Designing an antibody Fv against a helix-turn-helix protein from Clostridium magnum

The site on this Clostridium magnum helix-turn-helix protein offers little hydrophobic surface. Its helices display mainly lysines, arginines and glutamines, with threonines and a glutamate in the adjoining loops. These groups are already well solvated, so a binder has to repay the cost of stripping water from them and of holding their flexible side chains still.

Target sequence: MIENNLKKYRKRLSITQQMIANELGVTKQYISKIERGEDTPNIDLCYRIKKYFENSAFEKSNGTQCINLKIEDLFYETNDVDIMNI

Starting Fv: VH: EVQLVQSGAEVKKPGESLKISCRGSGYKFTKYAIGWVRQMPGKGLEWMGIIDPDDSDTRYSPSFQGQVTISADKSINTAYLQWSSLKASDTAMYYCARGLSDDLDSGMSFDYWGQGTLVTVSS VL: DIQMTQSPSSLSASVGDRVTITCRASQSIGNYLNWYQQKPGKTPKLLIYAASKLQSGVPSRFSGSGSGTDFTLTISSLQPEDFATYYCQQDYDSSGWSFGQGTKVEIK

Backbone model:
């Protein structure tokens, strides 16, 4: 199961869903579906979101701070599969 | 499937308090905003305010700021609209509506609406 | 504050007619415009979002067009169930999403 922290990071950075949509060339409705967990973006889109958040943090700090986000900070598996129960 | 069910009609006197409710079902309640819209008798629709039920972030139309309180209780999938002191001019139909997004700073369309709560304030 | 002005305020039309309703914003709002239908005594229903995108379950005879300040809702062939009041709503300004005053479509 893939979950995400998109809402937390975008709110922390004062980024709207519309801003992400504009950056990625997709609709706001698609970003909203991703954020709700109704769609999972492909890996390319995940990296573009990551880069957008990193660039936004750098710009808001006037070039003095860099955030190194990992894909798993934004999109992660729940660890609810237990092989020992098989 | 998606439903917004509002509390029943109210008949009140000026100066009384009132809290009306909007219960969402058939979807993940905390993933969508809930807006409130007024329709005065024979008039059009007026946006009053909106809430993100996940963190209770709330925005009001300038015309309604300080006039009403919007709140939510996500443990029971319910949003509220309340007045501390009703006026006769508050007589209207009040709708809750689901926003397509929980991002209050992006554009918002309202895809599902409650049935409305008629509030009548008269002496 | 962005004012939304609809034209006409009301119209009379026959089943089968093409109906056009316009909405003008007091400033450019890009494509941040929605259209709603409200039948007498009923709740509003979303028809069009993002100026031209048809909401799921809405008949294809409804279409939206325009951008910037001037927007149009078109019903290509009016049906008996389309007699209602139609509202535009801007969702450009997150501090206040105003509605137009409405356009009533009546039986001729």
């Amino acid at each position: 199961m893939i979950e995400n922290n998109l809402k937390k990071y975008r709110k922390r950075l004062s980024i709207t869903q519309q801003m992400i949509a504009n950056e990625l060339g997709v609709t706001k409705q698609y970003i909203s579906k991703i954020e709700r967990g109704e769609d999972t973006p492909n890996i390319d889109l995940c990296y573009r979101i990551k880069k957008y958040f990193e660039n936004s943090a750098f710009e808001k700090s006037n070039g003095t701070q860099c955030i190194n986000l990992k894909i798993e900070d934004l999109f992660y598996e729940t660890n609810d599969v237990d092989i020992m129960n098989i | 499937e998606v439903q917004l069910v509002q509390s029943g009609a109210e008949v009140k006197k000026p100066g009384e308090s009132l809290k009306i409710s909007c219960r969402g079902s058939g979807y993940k309640f905390t993933k969508y905003a809930i807006g409130w819209v007024r329709q005065m008798p024979g008039k059009g629709l007026e946006w009053m305010g909106i809430i993100d039920p996940d963190d209770s972030d709330t925005r009001y139309s300038p015309s309604f700021q300080g006039q009403v309180t919007i709140s939510a209780d996500k443990s029971i999938n319910t949003a509220y609209l309340q007045w501390s002191s009703l006026k006769a001019s508050d007589t209207a139909m009040y709708y809750c509506a689901r926003g397509l997004s929980d991002d209050l700073d992006s554009g918002m369309s309202f895809d599902y609406w409650g049935q409305g709560t008629l509030v009548t304030v008269s002496s | 504050d962005i004012q939304m002005t609809q034209s006409p305020s009301s119209l009379s039309a026959s089943v089968g007619d093409r109906v056009t309703i316009t909405c003008r914003a007091s400033q450019s709002i890009g494509n941040y415009l929605n259209w709603y239908q409200q039948k007498p005594g009923k709740t509003p229903k979303l028809l069009i979002y993002a100026a031209s995108k048809l909401q799921s379950g809405v008949p294809s005879r409804f279409s939206g067009s325009g951008s910037g300040t001037d927007f149009t809702l078109t019903i290509s062939s009016l049906q008996p169930e389309d007699f209602a009041t139609y509202y535009c709503q801007q969702d450009y300004d997150s501090s206040g999403w105003s509605f137009g005053q409405g356009t009533k479509v009546e039986i001729k």

No affinity experiment underlies what follows; the structures and the binding outcomes are all predictions. Binder residues carry H: for the heavy chain or L: for the light chain, and target residues have no prefix. Numbering is sequential along each chain and follows no antibody scheme. Each candidate is made from, and compared with, the best design so far, called the parent.

1. The edits are H:K28->F/H:Y32->I/H:D54->H/H:S106->N. In CDR-H1, H:K28 has no steady contact, while H:Y32 lies against R36 and hydrogen-bonds to R36 and E38. H:D54 in CDR-H2 pairs with K7. H:S106 in CDR-H3 hydrogen-bonds to the backbone of Q17 and Q18 and touches K28. As a result of these edits, predicted affinity decreases. The model finds no reliable pose, so contacts cannot show which edit is responsible.

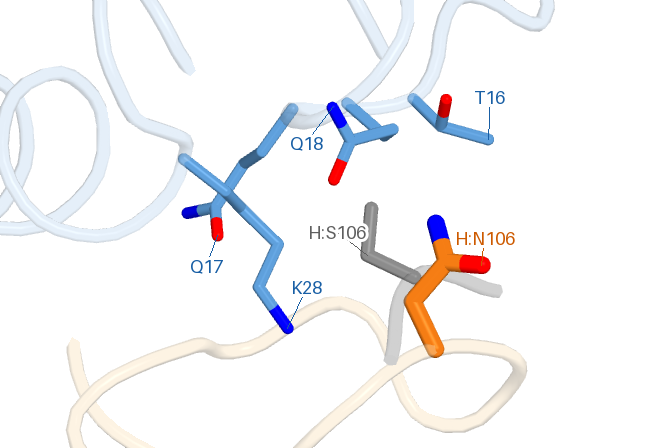
H:S106->N near T16, Q17, Q18 and K28, with the old side chain gray, the new one orange and target residues blue. Here and below, any dashes link polar atoms that lie close in one sampled model; a bond that most other predictions lack is treated as absent in the text.

2. Next is H:Y32->E/H:D52->Q/H:D55->E/H:D105->Y. H:Y32 holds R36 and E38. In CDR-H2, H:D52 forms salt bridges with K7 and K11, and H:D55 with K11, while H:D105 in CDR-H3 only grazes T16. Predicted verdict: loss. The binding mode is uncertain. A glutamate at H:32 could in principle pair with R36, but it gives up the aromatic ring and may repel E38.

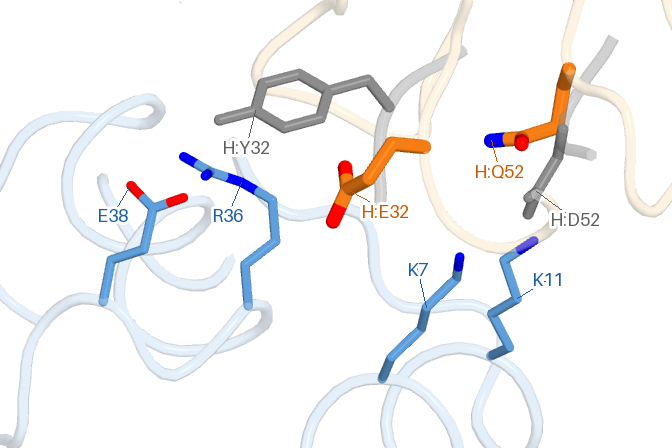
H:Y32->E and H:D52->Q with K7, K11, R36 and E38.

3. H:Y32->Q/H:G107->D replaces the same tyrosine and a CDR-H3 glycine whose backbone hydrogen-bonds to K28. Engineered into the parent, the pair is predicted to loosen binding. Again no dependable pose emerges. Glutamine can hydrogen-bond but offers R36 no ring to lie on, and a side chain at H:107 may restrict the loop's shape.

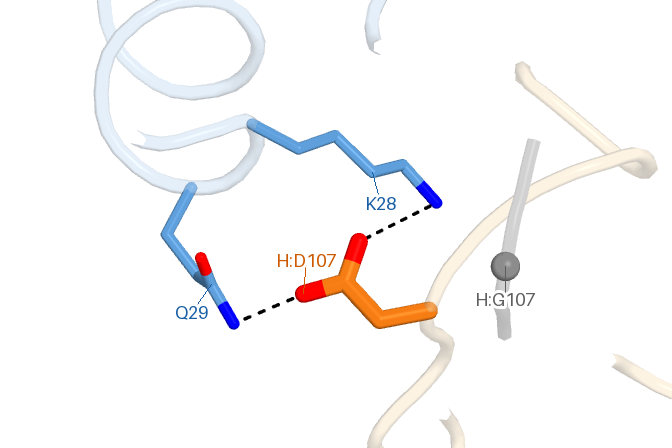
H:G107->D with K28 and Q29.

4. L:Y32->N/L:K53->Y moves to the light chain. L:Y32 in CDR-L1 rests on Q18 and hydrogen-bonds to it, and L:K53 in CDR-L2 just reaches T27. The modelled grip of this variant on the target tightens greatly, and it becomes the parent. L:N32 now hydrogen-bonds to K28, and L:Y53 lies against T27. L:D91 in CDR-L3 gains a salt bridge and a backbone hydrogen bond to K28, and H:S109 in CDR-H3 bonds to Q29. The bridges from H:D52 to K11 and H:D54 to K7 lapse. The smaller asparagine may let K28 reach L:D91, and removing a lysine may suit this basic surface, but neither edit is tested alone.

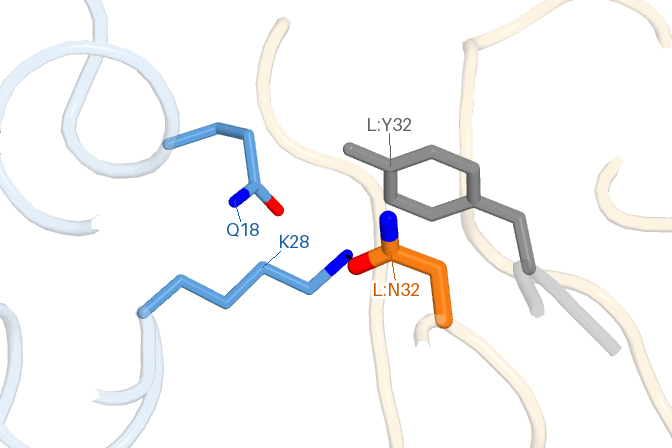
L:Y32->N with Q18 and K28.

5. H:Y32->V/H:D103->N/L:D91->L changes the tyrosine on R36, the aspartate paired with K28, and H:D103 in CDR-H3. That last residue nestles against R10, T16 and Q17, forming a salt bridge with R10 and a hydrogen bond to the Q17 backbone. Entry note: this variant is predicted to bind far less tightly than the parent. It cannot be placed on the target with confidence, plausibly because R36, R10 and K28 all lose suitable partners at once.

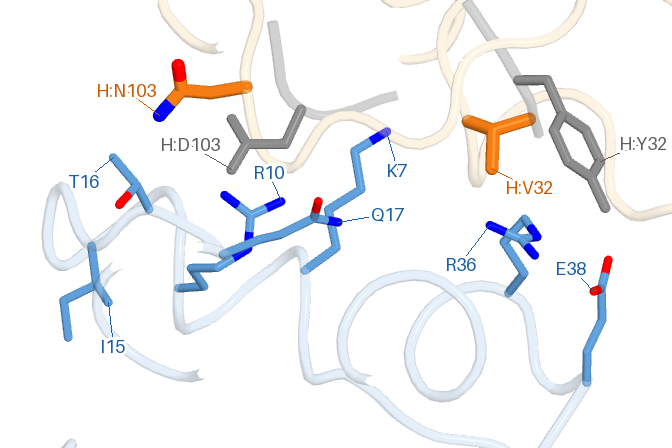
H:D103->N and H:Y32->V with target residues including R10, Q17, R36 and E38.

6. In H:D105->N/L:A50->I, the old aspartate grazes T16 and the CDR-L2 alanine sits against T27. With these edits, computed affinity decreases. H:N105 stays marginal, and L:I50 reaches both T27 and Q29. Contacts with K7 return, but hydrogen bonds from H:S106 and L:N32 to K28, and from H:S109 to Q29, disappear. The branched isoleucine may crowd that polar network.

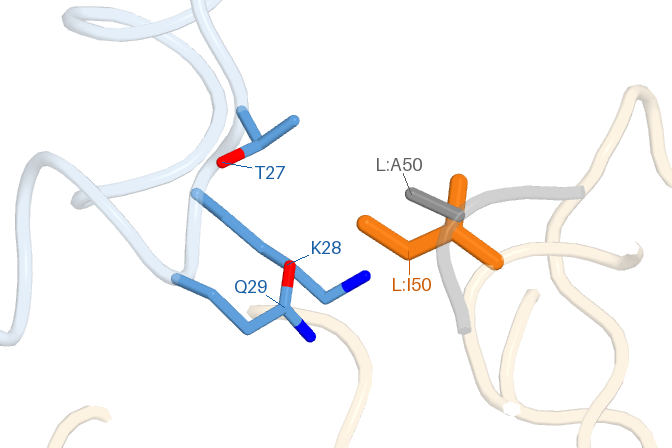
L:A50->I with T27, K28 and Q29.

7. The candidate is H:D54->E/H:S106->W. In this parent H:D54 only brushes K7, while H:S106 bonds to the Q17 and Q18 backbone and, through its own backbone, to K28. Computed verdict: loss. H:E54 has no lasting contact. H:W106 gives up all of the serine's hydrogen bonds and leans on T16, which H:D103 no longer packs against. Bulk seems a poor substitute for a well-placed hydroxyl.

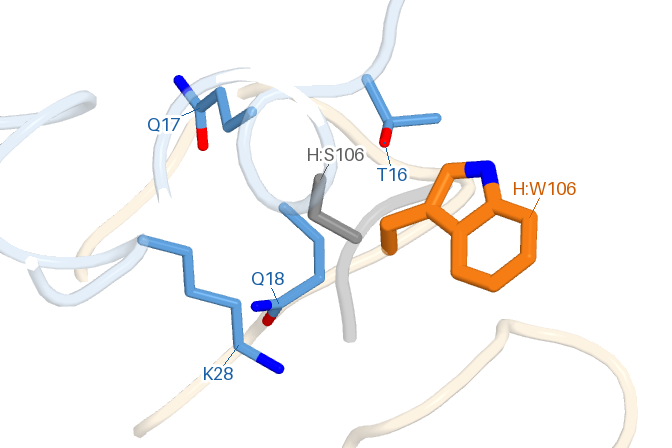
H:S106->W with T16, Q17, Q18 and K28.

8. H:K31->D/H:S106->D/L:N32->E puts acids in place of a CDR-H1 lysine resting on R36, the backbone-binding serine, and the asparagine bonded to K28. Built into the parent, these edits are expected to loosen binding. H:D31 stays on R36, and both H:D106 and L:E32 form salt bridges with K28. However, H:D106 and H:D103 both lack the bond to the Q17 backbone, and H:D103 gains a bridge to K11 while losing its packing against R10 and T16. Extra charge pairs apparently do not repay a poorer CDR-H3 fit.

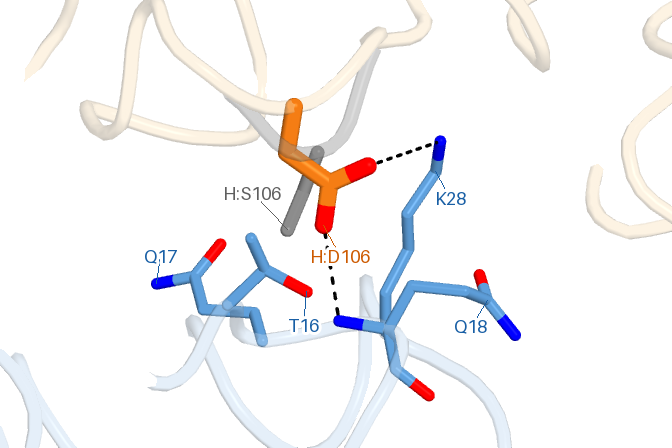
H:S106->D with T16, Q17, Q18 and K28.

9. The edits are H:S101->G/H:D103->E/H:D105->Y/L:A50->I. H:S101 in CDR-H3 hydrogen-bonds to Q17, H:D103 holds R10 and the Q17 backbone, H:D105 skims T16, and L:A50 meets T27. The predicted grip loosens sharply. H:G101 loses the serine's bond, H:Y105 remains peripheral, and L:I50 again extends to Q29. H:E103 keeps the Q17 backbone bond but not the R10 bridge, and H:S106 lets go of Q17 and Q18. The longer acid and flexible glycine may unseat the loop, and the CDR-H2 salt bridges gained with K7 and K11 do not compensate.

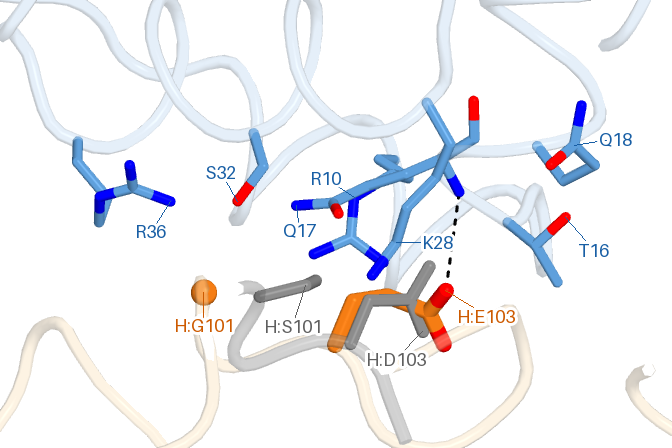
H:D103->E and H:S101->G with target residues including R10, Q17, S32 and R36.

10. H:D105->R/H:S109->Y alters the residue skimming T16 and the serine hydrogen-bonded to Q29. Entry note: the variant is modelled to bind less tightly than the parent. H:R105 hardly engages T16, and H:Y109 touches Q29 without the hydrogen bond. Backbone bonds from H:S106 and L:D91 to K28 go, as does the packing of L:Y53 on T27, although contacts with K7 and K11 return. The new ring probably takes too much room beside Q29.

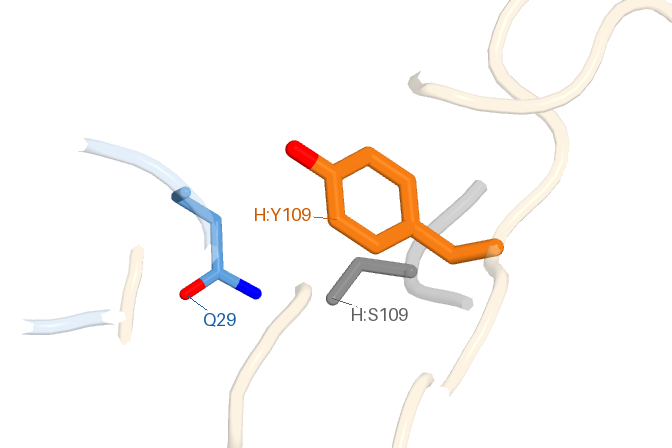
H:S109->Y with Q29.

11. H:L100->E/L:N32->Y/L:Y53->K changes a CDR-H3 leucine whose backbone bonds to S32 and R36, and reverts the light-chain residues that contact K28 and T27. As a result, predicted affinity decreases. H:E100 keeps the backbone bonds and adds a salt bridge to K28 and a hydrogen bond to Q29. The reverted residues resume their starting contacts, while H:S109 loses Q29, and H:S106 and L:D91 lose their backbone bonds to K28. This largely mirrors candidate 4, so the reversions are the likelier cause.

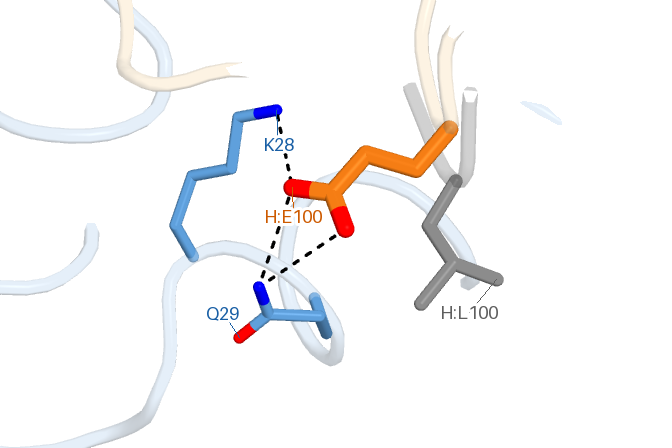
H:L100->E with K28 and Q29.

12. H:D103->M/L:Y49->L replaces the aspartate paired with R10 and a framework tyrosine lying against Q29. Predicted verdict: large loss. No trustworthy pose is found. Methionine can reproduce neither the charge nor the hydrogen bonding of H:D103, which is a plausible cause, though losing the tyrosine may also matter.

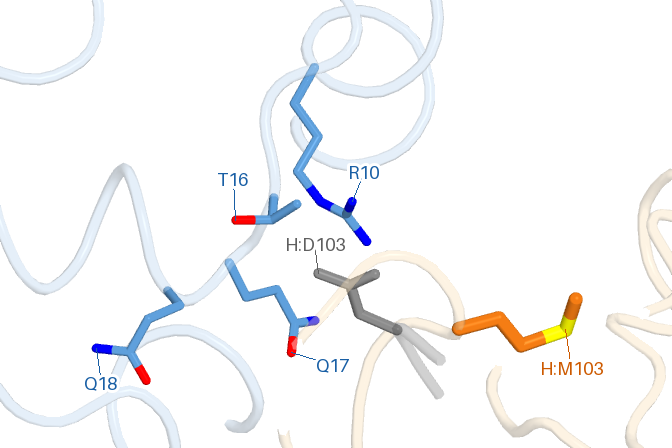
H:D103->M with R10, T16, Q17 and Q18.

13. The candidate is H:L100->M/H:D102->N/L:D93->E/L:W97->L. H:L100 binds through its backbone. H:D102 in CDR-H3 pairs with K7 but sits close to the like charge of E35, and the two CDR-L3 residues have no steady contact. Engineered into the parent, the set is predicted to tighten binding, and all four edits carry forward. H:M100 keeps its backbone bonds and adds packing against Q29. H:N102 only brushes K7, S32 and E35, and the CDR-L3 pair stays out of steady contact. The added packing and relief of repulsion from E35 are both plausible reasons, but they cannot be separated.

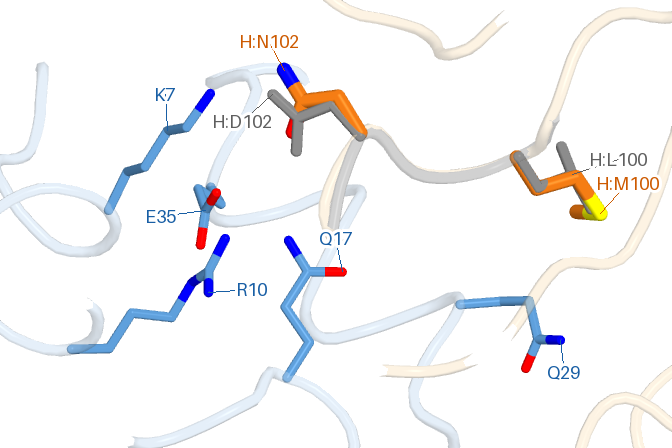
H:L100->M and H:D102->N with K7, R10, Q17, Q29 and E35.

14. H:D103->E/H:S106->V changes both side chains that hydrogen-bond to the Q17 backbone. The computed grip on the target loosens greatly. H:E103 bridges to R10 and K11, and H:V106 touches T16 and keeps its backbone bond to K28, but neither bonds to the target backbone. With the charge preserved, the result suggests that exact reach and hydrogen bonding matter here.

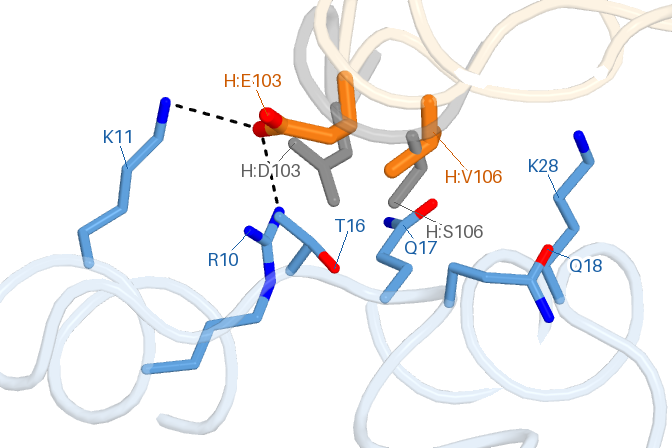
H:D103->E and H:S106->V with R10, K11, T16, Q17, Q18 and K28.

15. In H:S101->T/H:D105->R, the old serine bonds to Q17 and the aspartate grazes T16. Entry note: this variant is predicted to bind about as tightly as the parent, which is retained. H:T101 trades the Q17 bond for packing against K28, Q29 and S32, and H:R105 settles on T16. H:N102 picks up a bond to Q17, H:S106 packs against Q18, and H:D55 pairs with K11. These gains may be offset by placing arginine near a basic surface, but the contacts do not settle the question.

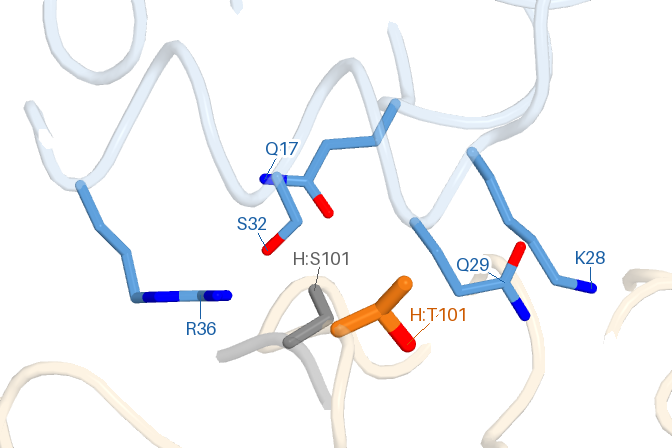
H:S101->T with Q17, K28, Q29, S32 and R36.

16. The edits are L:N34->Q/L:Y49->H/L:Y53->S. L:N34 in CDR-L1 just reaches Q29, while L:Y49 and L:Y53 cover Q29 and T27 respectively. As a result of the edits, modelled affinity decreases. L:Q34 remains marginal and L:H49 still meets Q29, but L:S53 scarcely reaches T27. Lost aromatic cover over T27 is the most visible explanation.

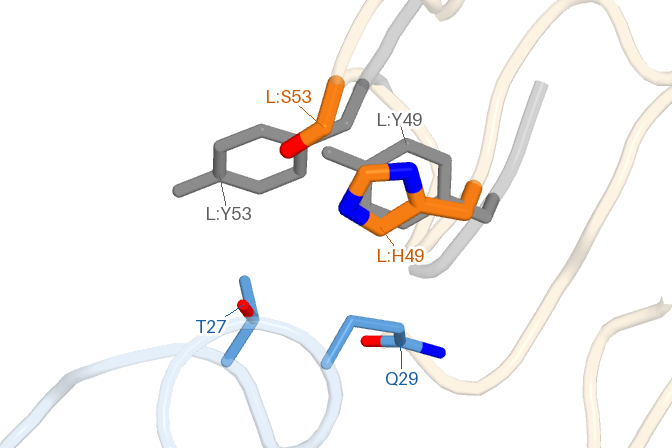
L:Y49->H and L:Y53->S with T27 and Q29.

17. The candidate is H:D52->L/H:D57->S/H:S101->T. In CDR-H2, H:D52 pairs with K7 and H:D57 has no steady contact; H:S101 bonds to Q17. Predicted verdict: gain, and the edits are kept. Neither H:L52 nor H:S57 holds the target. H:T101 again fits against K28, Q29 and S32, H:N102 gains backbone hydrogen bonds to Q17 and S32, and H:S106 packs against Q18. The added methyl group may seat CDR-H3 more snugly. However, the same threonine is present in the neutral candidate 15, so removing the CDR-H2 acids or keeping H:D105 may contribute.

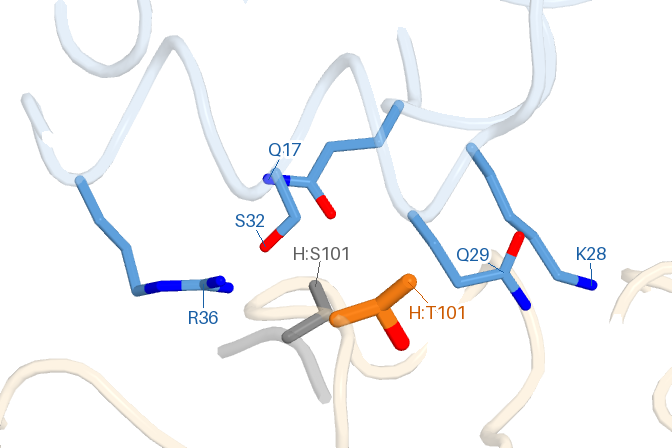
H:S101->T beside Q17, K28, Q29, S32 and R36.

Candidate 17 is the best design overall, combining its own edits with those of candidates 4 and 13. It is predicted to bind far more tightly than the starting Fv, and its interface is modelled with confidence.

Final Fv: VH: EVQLVQSGAEVKKPGESLKISCRGSGYKFTKYAIGWVRQMPGKGLEWMGIILPDDSSTRYSPSFQGQVTISADKSINTAYLQWSSLKASDTAMYYCARGMTNDLDSGMSFDYWGQGTLVTVSS VL: DIQMTQSPSSLSASVGDRVTITCRASQSIGNNLNWYQQKPGKTPKLLIYAASYLQSGVPSRFSGSGSGTDFTLTISSLQPEDFATYYCQQDYESSGLSFGQGTKVEIK

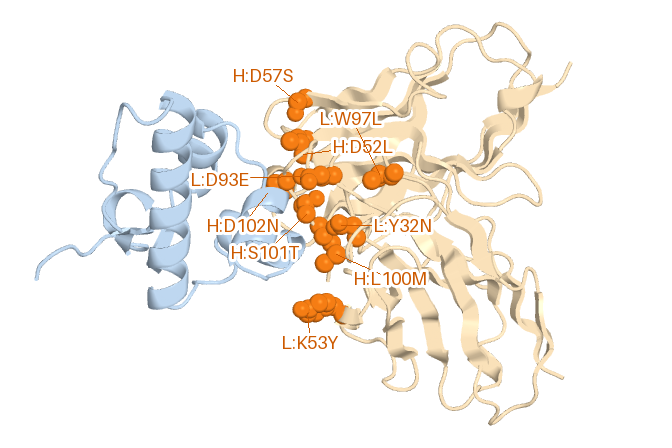
The whole final complex, with the target pale blue, the binder pale orange and side chains that differ from the start as orange spheres.

The predictions favor a CDR-H3 that meets the target backbone at Q17 and Q18 with short polar side chains: aspartate at H:103, which also pairs with R10, and serine at H:106. Every large predicted loss includes an edit at H:103, even to glutamate, and every candidate that replaces H:S106 fares worse. So does every candidate that replaces H:Y32, the aromatic partner of R36 and E38. These edits always come with others, so the assignments are inferences.

Around T27, K28 and Q29, the predictions favor compact hydrogen-bonding groups with packing beside them. L:N32 and L:D91 hold K28, and H:S109 holds Q29. Methionine at H:100, threonine at H:101 and tyrosines at L:49 and L:53 supply the packing, and a neutral asparagine at H:102 appears to suit the neighborhood of E35.

The predictions argue against bulk at H:106, H:109 and L:50, and against adding acids simply because the target is basic. Salt bridges to K7 and K11 appear in several losing candidates and are absent from the final design, so they seem not worth pursuing at the expense of the hydrogen bonds to Q17, Q18, K28 and Q29.